Designing a minibinder for the DRBM domain of mL44

The target is the DRBM domain of human large ribosomal subunit protein mL44, and the binder is a 94-residue helical miniprotein. All structures and binding outcomes here are computed rather than measured.

Target sequence: NPMGLLVEELKKRNVSAPESRLTRQSGGTTALPLYFVGLYCDKKLIAEGPGETVLVAEEEAARVALRKLYG

Starting design: SSPSGFFPYAIEAFGLASRAEAKMVLKFLIRRVARKGLISRRDAREFVRAVEAGDARKAVSLLLRFGRKYGRKIAKSPQARSFRALVSVARKAH

The predicted pose of the binder on its target:
């Protein structure tokens, strides 16, 4: 559960729990519609991820955030 | 050849806003395809490295190879749409 792991890691670092927001959907005629979700801590964008659904996009955004924290 | 056309074609094909967004989506798609067991993790990592480097020629070459290597298995999967779209972009750039 990438979101759960992210929340735990942010708590260890005294960072507020992230708020997720749908930031956009892919535009124009597309063979593969995608959603983009941004994760925000204290109104600052910490990561964004795409996905076939909003849930998948949120999970990907959490994975992106984790890669940034551990990279 | 026109491998420099790969990223613009990906932007158009997936309805994306920028080259940076194209790199993000390409990495997501190949990782998700690998996570679902449709291609090997090693192949996925090689493609991710090419995308991160902006190496359009390598990215195209890898996708064409994956299309040949995995074609039958991928065609039977409900998730094959994203992989087929990737290979189609590579064919247009090739």
């Amino acid at each position: 559960n990438p979101m759960g792991l992210l929340v735990e890691e942010l708590k260890k670092r005294n960072v507020s729990a992230p708020e997720s927001r749908l930031t956009r959907q892919s535009g124009g005629t597309t063979a593969l519609p995608l959603y983009f979700v941004g994760l925000y801590c204290d109104k600052k964008l910490i990561a964004e991820g795409p996905g076939e659904t909003v849930l998948v996009a949120e999970e990907e955004a959490a994975r992106v955030a984790l890669r940034k924290l551990y990279g | 050849s026109s491998p420099s056309g790969f990223f613009p074609y990906a932007i158009e094909a997936f309805g994306l806003a920028s080259r940076a967004e194209a790199k993000m989506v390409l990495k997501f798609l190949i990782r998700r395809v690998a996570r679902k067991g449709l291609i090997s993790r090693r192949d996925a990592r090689e493609f991710v490295r090419a995308v991160e480097a902006g190496d359009a020629r390598k990215a195209v070459s890898l996708l064409l190879r994956f299309g040949r290597k995995y074609g039958r298995k991928i065609a039977k999967s409900p998730q094959a749409r994203s992989f087929r779209a990737l290979v189609s972009v590579a064919r247009k750039a090739h």

The binder lays its second helix across the target's sheet. Its Met24 and Val25 cover target Phe36 and Pro50, while its Phe28 reaches from Pro50 to Val56 on a target helix. Around this core, binder Glu21, Arg32 and Arg35 form salt bridges with target Arg24, Glu52 and Glu60, respectively. Binder Phe14, Leu29 and Arg81 gather around Leu32 in a target loop.

1. F14I/G15N ranks worse than the starting design, which remains the incumbent. Position 14 loses its packing on target Leu32, position 15 loses its backbone hydrogen bonds to target Arg24 and Gly27, and the binder shifts. Glycine may allow a close approach that a side chain obstructs, though either mutation could be responsible.

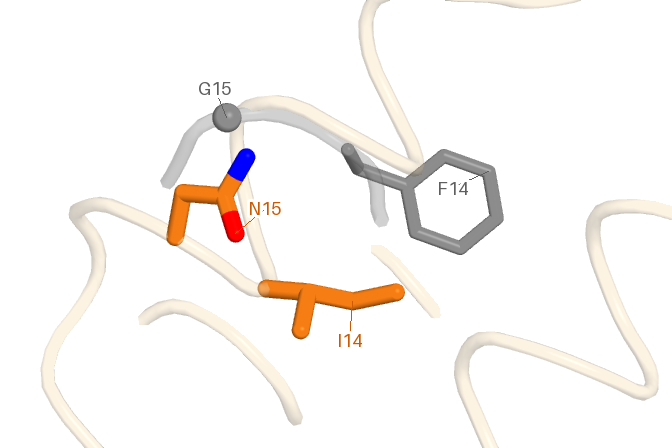
F14I/G15N with the old binder overlaid on the new pose; old side chains are gray, new ones orange, and target residues, in close-ups that include them, blue. Here and below, any dashes link polar atoms that lie close in one sampled model; a bond that most other predictions lack is treated as absent in the text.

2. A17E/V25F/R32K is predicted to be deleterious. Binder Glu17 gains a salt bridge to target Arg24, and Lys32 keeps the bridge to target Glu52 but loses arginine's packing. Binder Phe25 leaves target Phe36 and Pro50 for Leu32, suggesting that the ring fits poorly where valine sat.

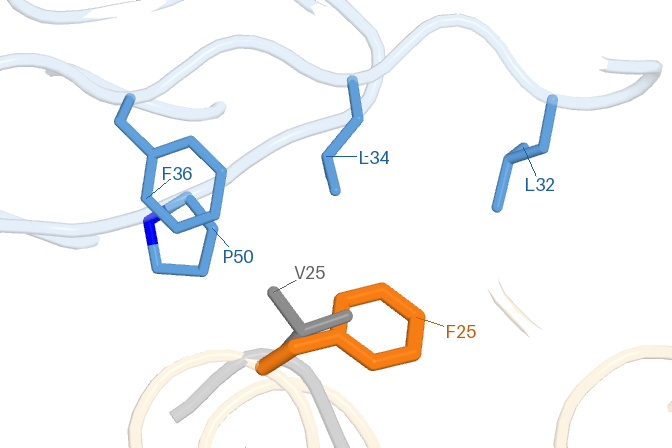
V25F beside target Leu32, Leu34, Phe36 and Pro50.

3. F28Y ranks slightly better and becomes the incumbent. The ring still rests on target Pro50, Gly51, Val56 and Glu60, and a new hydrogen bond to target Glu52 plausibly supplies the small gain.

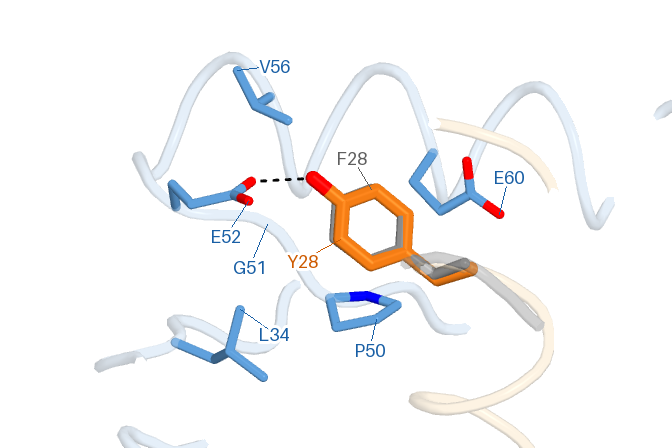
F28Y among target Pro50, Gly51, Glu52, Val56 and Glu60.

4. A17E alone is predicted to be neutral and is not kept. Alanine already touches target Arg24, and glutamate adds a salt bridge. That may be worth little because binder Glu21 already pairs with the same arginine.

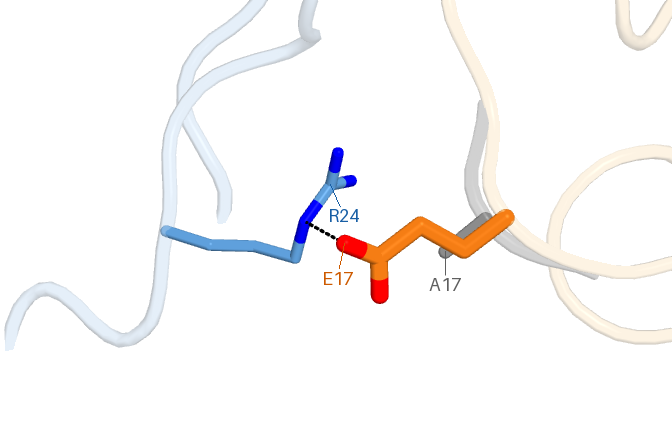
A17E next to target Arg24.

5. With G5S/A17E/Q79E, predicted affinity increases slightly, and all three mutations carry forward. The bridge to target Arg24 appears again and binder Leu16 settles against target Phe36, while binder Gly15 loses its hydrogen bond to Arg24. Neither Ser5 nor Glu79 of the binder touches the target consistently, and A17E alone is neutral, so the source of the gain is unclear.

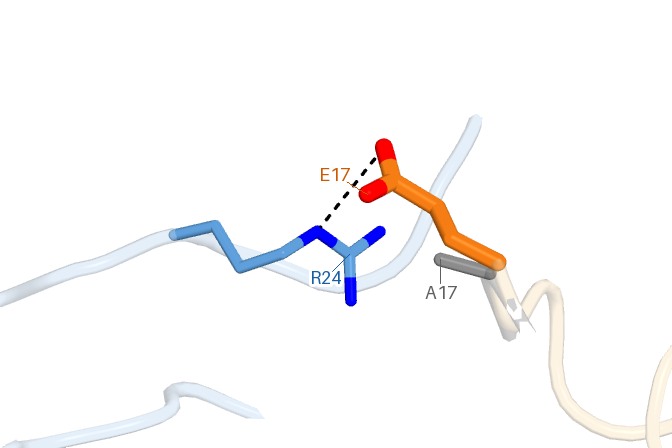
A17E in the triple mutant, with target Arg24.

6. E21Y/R31Y/R32Y is predicted to be very harmful. Binder Tyr21 trades a salt bridge with target Arg24 for a hydrogen bond to target Glu48, and Tyr31 stays against target Arg67. Target Glu52 loses both its bridge to position 32 and its hydrogen bond to binder Tyr28. Neutral rings seem a poor substitute for the two charge pairs.

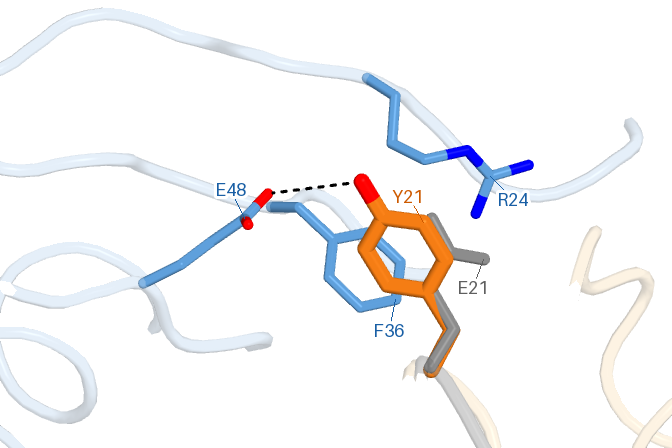
E21Y with target Arg24, Phe36 and Glu48.

7. Y28F/L29F is predicted to be beneficial and becomes the new incumbent. Position 28 returns to phenylalanine, giving up its hydrogen bond, while position 29 switches from target Leu32 to Leu34. Binder Arg35 also loses its bridge to target Glu60. Better coverage of the hydrophobic loop may outweigh these losses, although L29F is not tested alone.

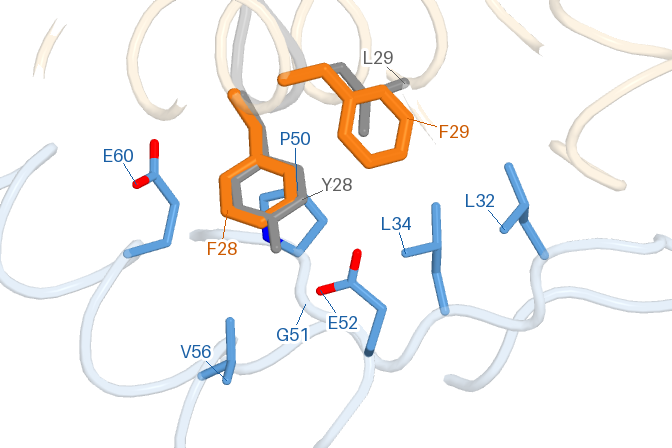
Y28F/L29F with target Leu32, Leu34, Pro50, Glu52 and Val56.

8. E17R ranks about the same, so the incumbent keeps glutamate. The new arginine still lies against target Arg24, but a salt bridge gives way to neighboring positive charges. Tolerance of this reversal suggests that charge at position 17 matters little.

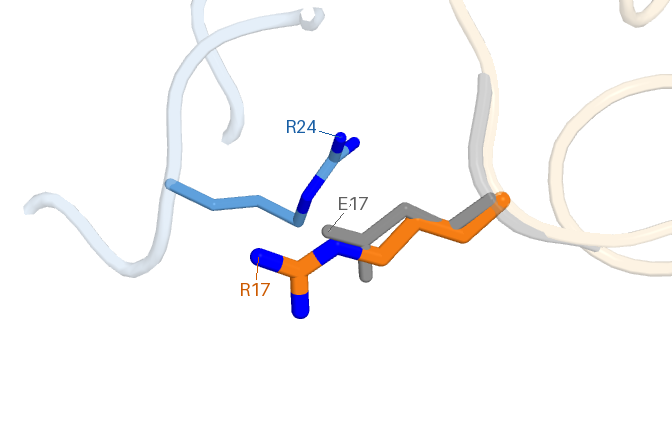
E17R alongside target Arg24.

9. Predicted affinity decreases sharply with V25I/F28Y. Binder Ile25 touches the same residues as valine, and Tyr28 regains the hydrogen bond to target Glu52. Elsewhere, binder Ala13 loses a backbone hydrogen bond to target Thr30. These contacts hardly explain so large a drop, though extra bulk near binder Phe29 may crowd the core.

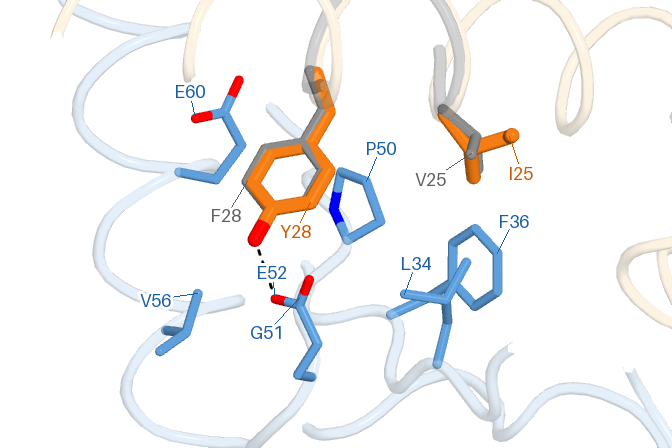
V25I/F28Y against target Leu34, Phe36, Pro50, Glu52 and Val56.

10. G15T/F29H/R35Y ranks far worse. Binder Thr15 loses the backbone hydrogen bond to target Gly27, and Tyr35 lets go of target Arg63. The more polar His29 leaves target Leu34 to hydrogen bond with the backbone of target Leu32 and Pro33. As in the earlier mutant lacking Gly15, the binder shifts position.

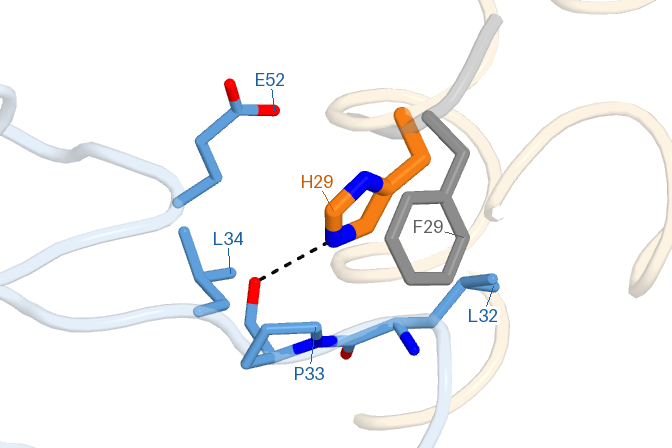
F29H near target Leu32, Pro33, Leu34 and Glu52, with the old binder overlaid on the new pose.

11. A10M/E17R/R32S is predicted to be harmful. Binder Met10 makes no lasting target contact, and Ser32 loses the salt bridge to target Glu52. Since E17R alone appears harmless, that lost bridge is a plausible cause, though methionine could also disturb the binder's own packing.

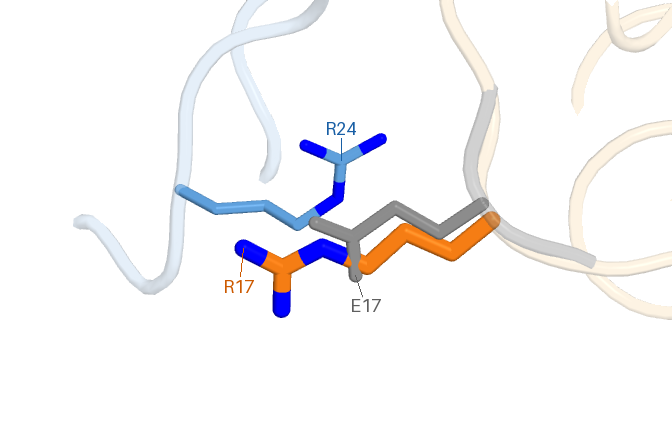
E17R in the triple mutant, with target Arg24.

12. M24A/R35Y/R81I is predicted to be strongly deleterious. Methionine spans target Phe36, Glu48, Gly49 and Pro50, whereas alanine only grazes Pro50. Binder Tyr35 again loses target Arg63, and Ile81 cannot replace arginine's hydrogen bond to the backbone of target Ala31. Any of these losses could contribute.

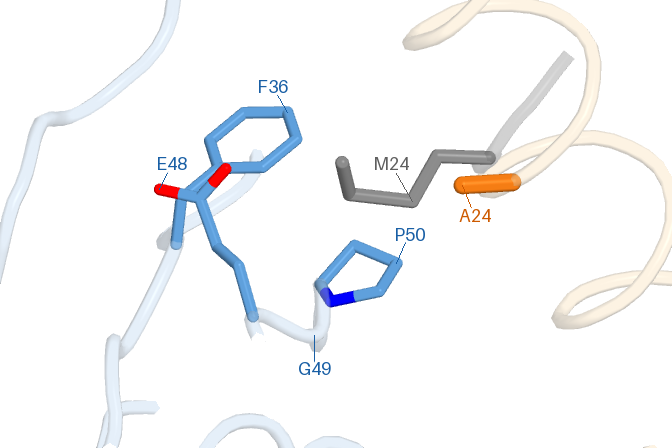
M24A over target Phe36, Glu48, Gly49 and Pro50.

13. For F28Y/R32I/R35D, predicted affinity decreases steeply. Binder Tyr28 hydrogen bonds to target Glu52, but Ile32 gives up the salt bridge to it. Aspartate at position 35 might seem suited to target Arg63 and Arg67, yet it finds no stable partner, perhaps because it is too short.

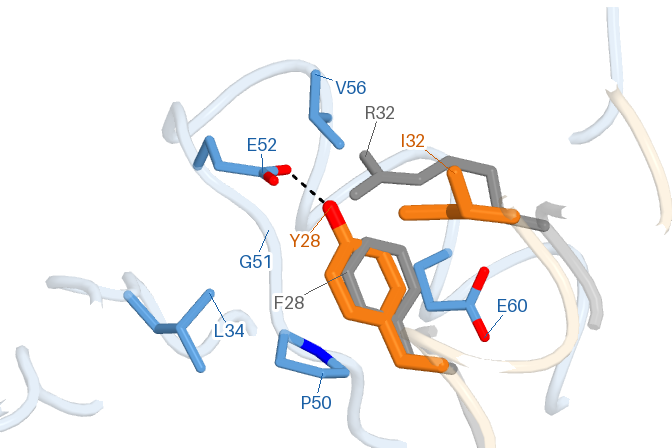
F28Y/R32I with target Pro50, Glu52, Val56 and Glu60.

14. R35W/R81F ranks far worse than the incumbent. Both rings find packing, tryptophan on target Arg63 and phenylalanine on target Ala31 and Leu32. However, the hydrogen bond to Ala31 disappears, as do those from the binder's backbone to target Gly27 and Thr30. Aromatic contact apparently cannot make up for this polar grip on the loop.

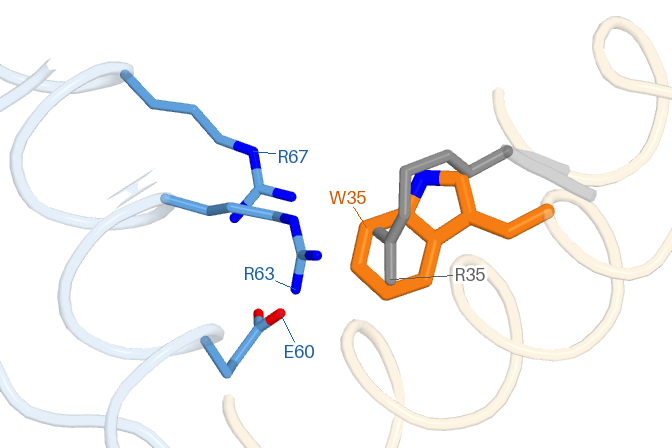
R35W near target Glu60, Arg63 and Arg67.

The best design overall is mutant 7, which differs from the start by G5S/A17E/L29F/Q79E. It ranks far better than the starting design, and its interface is predicted with confidence.

Final design: SSPSSFFPYAIEAFGLESRAEAKMVLKFFIRRVARKGLISRRDAREFVRAVEAGDARKAVSLLLRFGRKYGRKIAKSPEARSFRALVSVARKAH

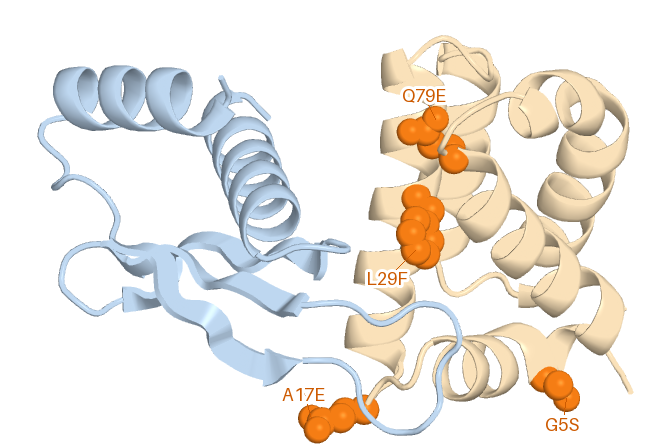
The final complex, with the target pale blue, the binder pale orange and side chains that differ from the start as orange spheres.

The predictions favor a closely fitted hydrophobic face, with binder Met24, Val25, Phe28 and Phe29 covering target Leu34, Phe36, Pro50 and Val56. Both mutants that enlarge position 25 rank worse. Tyrosine at 28 helps slightly beside Leu29, but both mutants pairing it with Phe29 fare badly, each with other mutations present.

Around that core, the predictions favor glycine at binder position 15 against target Gly27, glutamate at 21 facing target Arg24, and arginines at 32, 35 and 81 meeting target Glu52, Arg63 and Ala31. Position 17 accepts either charge. The other edge positions change only in combination, so their individual worth is uncertain. Taken together, the results argue against adding a side chain at 15, trimming Met24, or replacing these long charged residues with short or aromatic ones.